Interviewer: The target is an ANTAR domain-containing protein from the Telluria group: MSKSELGLVLVKSRWRDADETAREQILLEMKQRGLSITDAIIALTMSKFYTLGEAKAYVSSSSAWHVEAENGKVLHEIAWQALEDFCATSPHMSYSVTET

The starting design is a 79-residue minibinder: NLSKSAIKLLFSLLAKEFSEEVIERFLQKMAEILNSKDFSGKTKDEILDEILYEIILEEEDEELKEIASIMFSFNPKNQ

Predicted complex (target, then binder):
């Protein structure tokens, strides 16, 4: 069973009826079984309990994952800036972004 | 042009595991997805999350998927 499949099974079987403490334990169990923070976010999103943004916010603020999420913020920002810089030097690329 | 500090930083972080060619293909794929979809009404963080998620789920190139996973949540060394 892949890590993504294991994560989804854990969420689908346990998440709906879990209180906040139990949900934290589910996230911790994912980590203890070797799932990455990405695997946890994907599991919550694929379960349909959360949108991608909601799943990322929930996992990122959890006791199980907040350290990894903070490290990921830096790379997330680097990735966006690199993409923006890359597009600025490529004359055939265009995009639209809403700044509000 | 590597005078752009963010591109240079991205290359330096990934160069131990990925060739410059692979990293450039990753940037090209992100730009391709960015250009192919309507992201009106979304913040830059939301846009990037959707781009990385698409690469992780849909792309066949395992190296691109691995880079996307790293950038989505960072922790390739977990140190």
């Amino acid at each position: 069973m892949s890590k993504s499949e294991l994560g989804l099974v854990l969420v689908k079987s346990r998440w709906r009826d879990a209180d906040e403490t139990a949900r934290e334990q589910i996230l911790l169990e994912m980590k203890q079984r070797g799932l990455s923070i990405t695997d946890a976010i994907i599991a919550l999103t694929m379960s349909k309990f959360y949108t991608l943004g909601e799943a990322k916010a929930y996992v990122s603020s959890s006791s199980a994952w907040h350290v990894e999420a903070e490290n990921g913020k830096v790379l997330h920002e680097i990735a966006w800036q690199a993409l923006e810089d890359f597009c600025a030097t490529s004359p055939h690329m265009s995009y639209s972004v809403t700044e509000t | 042009n590597l005078s752009k500090s963010a591109i240079k930083l991205l290359f330096s972080l990934l160069a131990k595991e990925f060739s410059e060619e692979v990293i450039e293909r990753f940037l090209q794929k992100m730009a391709e997805i960015l250009n192919s979809k309507d992201f009106s009404g979304k913040t830059k963080d939301e846009i990037l999350d959707e781009i990385l998620y698409e690469i992780i789920l849909e792309e066949e190139d395992e190296e691109l998927k691995e880079i996307a996973s790293i950038m989505f949540s960072f922790n390739p060394k977990n140190q």

How does it sit?

Designer: Binder helices 1 and 2 lie along the target's helix from I78 to F86. Helix 3 meets target H76, W80 and K56, and helix 4 reaches target T38 and I41. Every structure and outcome here is computed, with no binder made or measured.

Interviewer: The first trial swaps binder L9->V, where the leucine rests on target I78.

Designer: It ranks level with the start, which remains the reference, our best design so far. Valine still reaches I78, so a shorter branch seems sufficient.

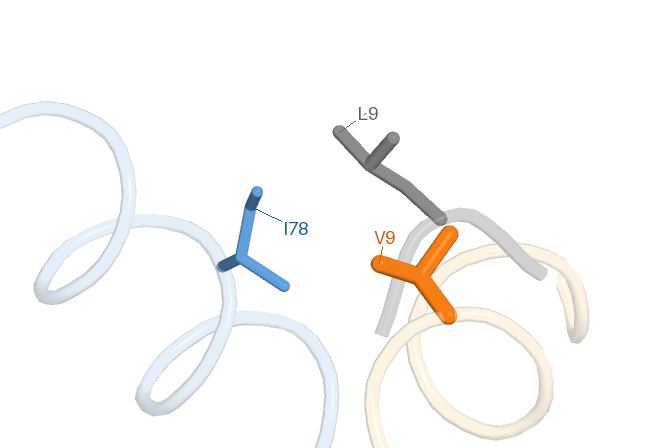
L9->V beside target I78, with the old side chain gray, the new one orange and target residues blue. Here and below, any dashes link polar atoms that lie close in one sampled model; some don't hold up in repeat predictions, and the text doesn't count them.

Interviewer: What about M30->I with F72->S? The methionine touches target L83, the phenylalanine target T38 and I41.

Designer: The pair ranks far worse, and no reliable bound arrangement emerges. Losing the aromatic ring may matter, but the swaps can't be separated.

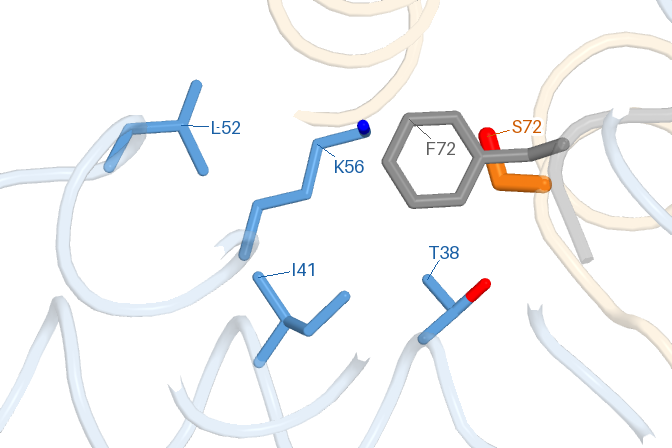
F72->S with target T38, I41, L52 and K56.

Interviewer: Next come I7->V and L13->F. I7 spans target A82, D85 and F86, while L13 meets target I78.

Designer: That design is predicted to bind worse. F13 adds target L75, but V7 keeps only A82, and binder S73 loses target T38. The added contact may not repay those losses.

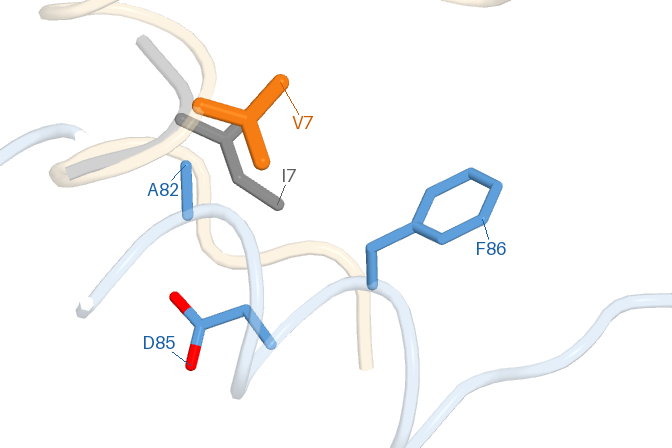
I7->V with target A82, D85 and F86.

Interviewer: Binder K44 forms a salt bridge with target E77 and leans on target W80. What does K44->L do?

Designer: It makes binding less likely, by the model. Leucine keeps W80 but cannot pair with E77, suggesting that a positive charge suits this spot.

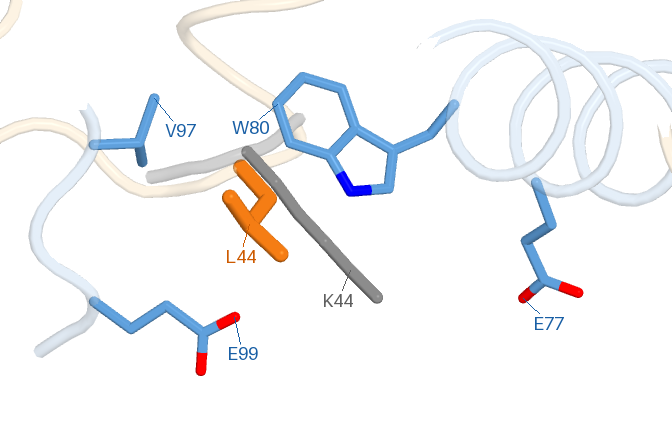
K44->L with target E77, W80, V97 and E99.

Interviewer: And K44->R, at the same lysine?

Designer: The ranking hardly moves, so the reference stays. Arginine preserves both interactions, as another long, positive side chain might.

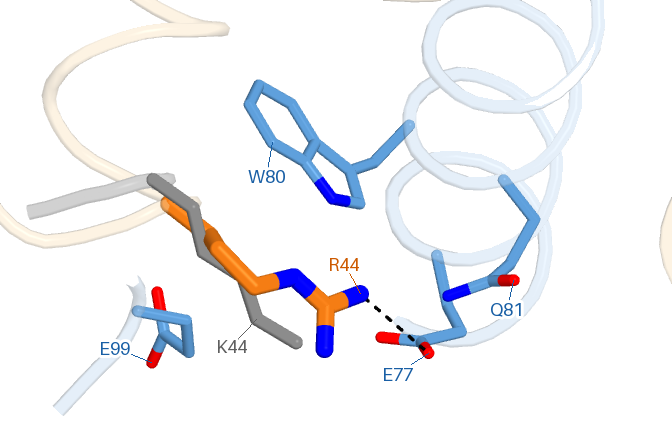
K44->R with target E77, W80, Q81 and E99.

Interviewer: Now K44->R joins L27->I, M71->V and S73->G. L27 touches target A82 and F86, and M71 target L75 and A79. S73 contacts target I37 and hydrogen-bonds to target T38.

Designer: This ranks better and becomes the reference, carrying all four swaps. I27 keeps its partners, V71 retains only L75, and G73 bonds to T38 through backbone. R44 keeps W80 without the salt bridge, so that bridge looks dispensable. Binder N75 gains target S36, but the contacts don't clearly explain the improvement.

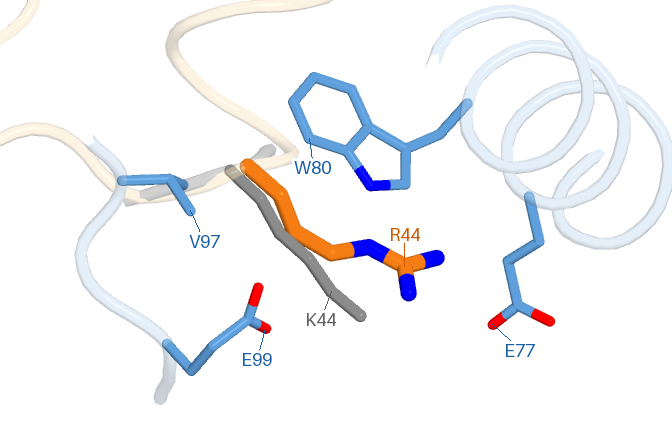
K44->R with target E77, W80, V97 and E99.

Interviewer: How about L34->I and Y53->E? L34 sits against target L83 and Y95, and Y53 covers target I42, T45 and L52.

Designer: Predicted binding is far worse. I34 holds both partners, whereas E53 keeps only L52. A charge on that largely hydrophobic patch is a plausible cause, though it isn't isolated.

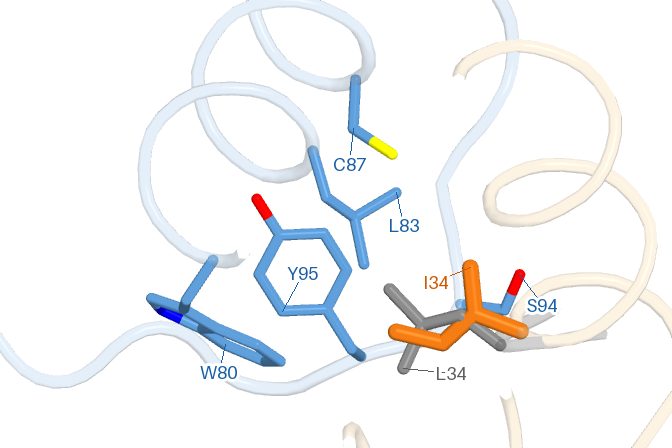
L34->I with target W80, L83, C87, S94 and Y95.

Interviewer: In the reference, F72 nestles among target T38, I41 and L52. What happens with F72->R alone?

Designer: The binder is far less likely to bind, by the model, which finds no convincing placement for it. That mostly nonpolar site probably needs a hydrophobic ring and tolerates charge poorly.

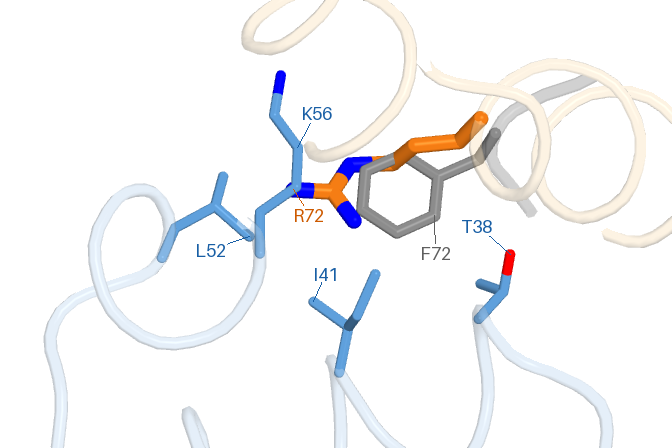
F72->R with target T38, I41, L52 and K56.

Interviewer: Then F39->L, at a loop residue that only grazes target S96?

Designer: It ranks much as the reference does and isn't kept. Leucine has no consistent target partner, so the position seems peripheral.

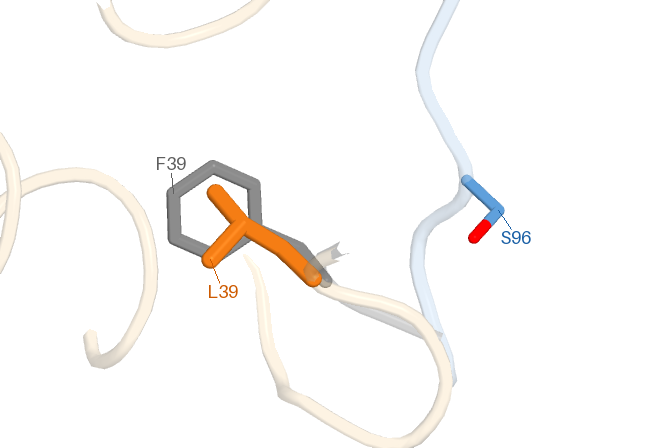
F39->L near target S96.

Interviewer: Binder I47 lies against target W80 and V97. How does I47->T fare?

Designer: It is predicted to bind better, and T47 enters the reference. Threonine, also branched but smaller and more polar, keeps both contacts, while binder L10 regains target A82. The binder may settle differently, but the cause is unclear.

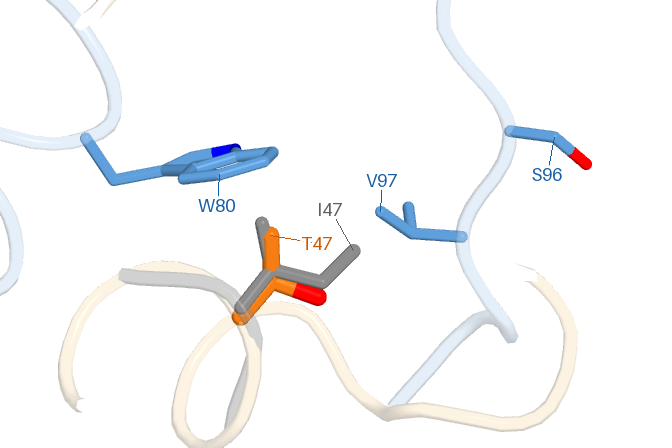
I47->T with target W80, S96 and V97.

Interviewer: Consider A31->L, D45->E, D49->P and I56->V. On the target, A31 touches F86, D45 touches H76, and binder I56 touches I42. D49 salt-bridges to target K56 and hydrogen-bonds to H76.

Designer: Together they rank far worse. L31 adds target L83, C87 and M93, and V56 keeps I42, but E45 lets go of H76 and P49 loses both polar bonds. Proline could also distort helix 3, though no swap can be singled out.

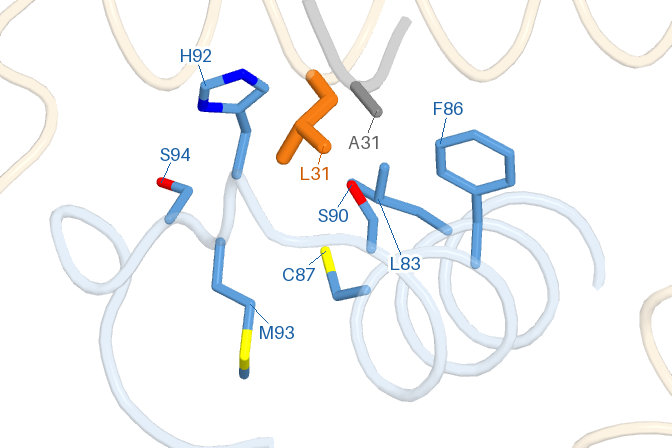
A31->L with target L83, F86, C87, S90, H92, M93 and S94.

Interviewer: What of L2->A, A31->V, S69->D and F72->Y? L2 has no lasting target contact, and S69 makes a backbone hydrogen bond to target T38. A31 still meets target F86, and F72 target T38, I41 and L52.

Designer: Binding is predicted to be far worse. A2 stays free and V31 reaches more of the target, but D69 loses the bond and Y72 keeps only T38. The tyrosine hydroxyl may fit badly, or aspartate may repel target D39.

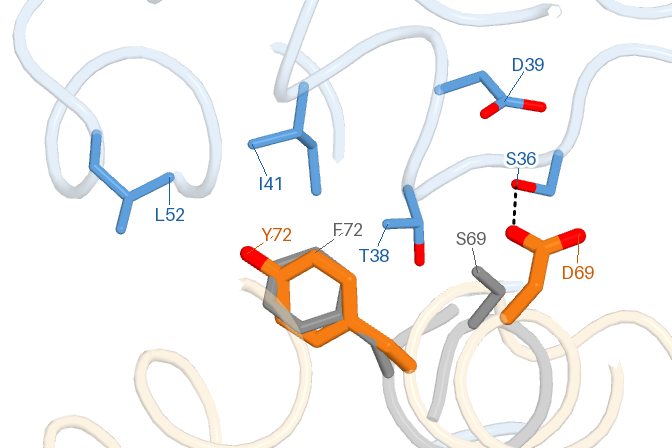
F72->Y and S69->D with target S36, T38, D39, I41 and L52.

Interviewer: Suppose that serine, bonded to target T38, takes S69->R alone.

Designer: The ranking is essentially unchanged, and the reference stands. Arginine keeps the bond, lies against T38, hydrogen-bonds to target S4 and salt-bridges to target D39. Exposed polar contacts may barely repay the cost of shedding water.

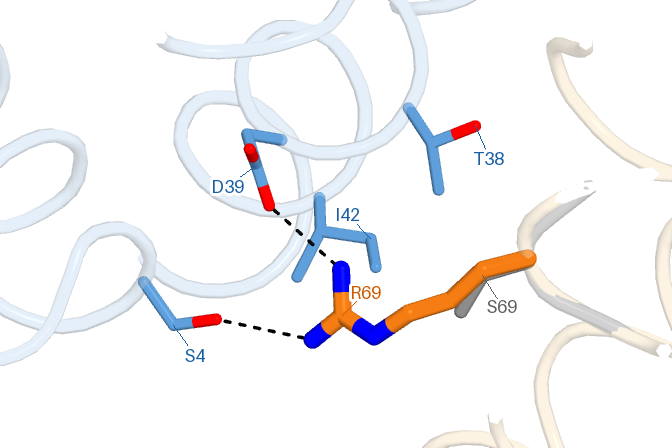
S69->R with target S4, T38, D39 and I42.

Interviewer: And I27->S with N35->F? I27 rests on target F86, while N35 touches target M93 and hydrogen-bonds to the backbone of target S94.

Designer: By the model, that design is much less likely to bind. F35 spreads over target C87 and M93 through Y95 but loses the hydrogen bond, and S27 scarcely reaches F86. Either loss could be responsible.

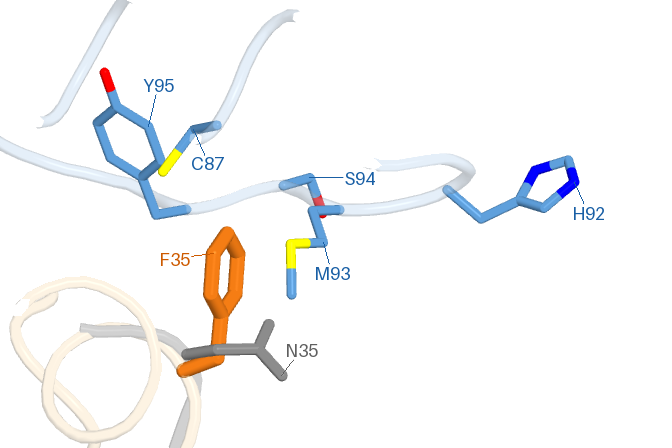
N35->F with target C87, H92, M93, S94 and Y95.

Interviewer: Next, S69->R comes with N75->D. The serine bonds to target T38, and the asparagine just brushes target S36.

Designer: It ranks neither better nor worse, so neither swap is kept. R69 again pairs with target D39, while D75 finds no stable partner and appears to contribute little.

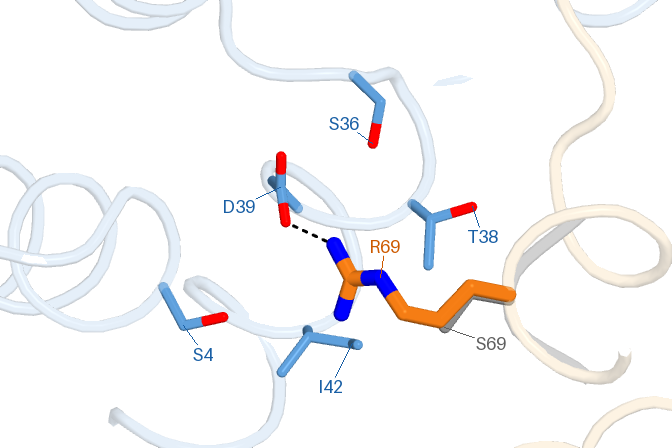
S69->R with target S4, S36, T38, D39 and I42.

Interviewer: What if S69->R, at that same T38 contact, comes with F74->G? The phenylalanine lies on target N71, G72 and L75.

Designer: This is predicted to bind better, and both swaps join the reference. R69 engages target S4, T38 and D39. G74 hardly touches the target, and binder P76 takes over target L75 from binder V71. Since S69->R alone is neutral, glycine seems to make the difference, at least alongside arginine, perhaps by letting the loop resettle.

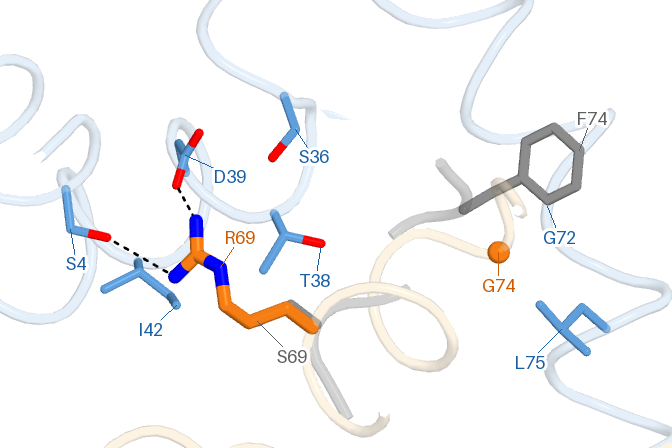
F74->G and S69->R with target S4, S36, T38, D39, I42, G72 and L75.

Interviewer: Now take R44->K, R69->E, G74->A and N75->L. R44 leans on target W80, and R69 engages target S4, T38 and D39. Binder G74 skims target N71, G72 and L75, and binder N75 skims L75 too.

Designer: The combination ranks far worse. K44 restores the bridge to target E77, A74 meets target G72, and the new leucine meets target E68. However, E69 loses S4 and D39, and binder P76 leaves target L75. Charge repulsion or a stiffer loop could explain it.

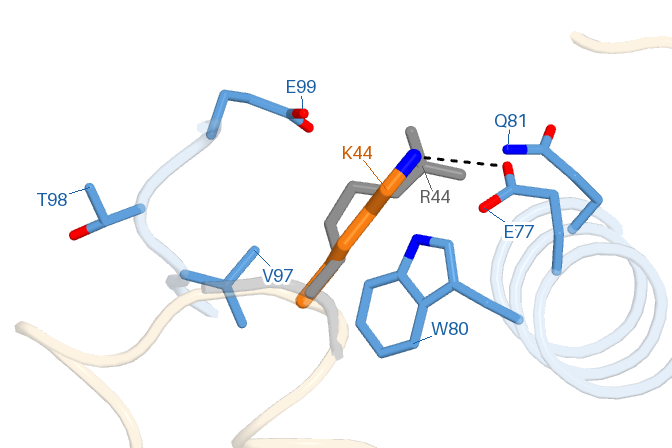
R44->K with target E77, W80, Q81, V97, T98 and E99.

Interviewer: Which design comes out best overall?

Designer: The one carrying L27->I, K44->R, I47->T, S69->R, M71->V, S73->G and F74->G. It ranks far better than the start, with a confidently predicted interface.

Its sequence is: NLSKSAIKLLFSLLAKEFSEEVIERFIQKMAEILNSKDFSGKTRDETLDEILYEIILEEEDEELKEIARIVFGGNPKNQ

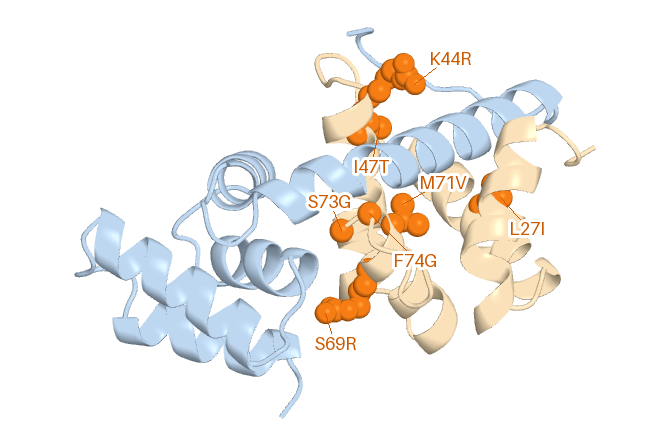
The final complex, with the target pale blue, the binder pale orange and side chains that differ from the start as orange spheres.

Interviewer: So what does this target want from a binder?

Designer: The predictions favor hydrophobic cover along target I78 to F86, supplied by binder positions 6, 7, 9, 10, 27, 30, 31 and 34. Around target W80, they favor lysine or arginine at 44 and threonine at 47, with L48 alongside. They also favor phenylalanine at 72 against target T38, I41 and L52, and glycine at 74, paired with arginine at 69 near target D39.

The best design retains binder Y53 on target I42, T45 and L52, binder D49 bonded to target K56 and H76, and binder N35 bonded to target S94, though these only change in company. Its loop residues 40 to 42 make backbone hydrogen bonds with target S96 and T98.

Avoid arginine at 72 and leucine at 44. On evidence from combined swaps alone, be wary of serine or tyrosine at 72, acids at 53 or 69, proline at 49, serine at 27, and extra bulk at 31 or 35. More contact does not by itself mean better predicted binding.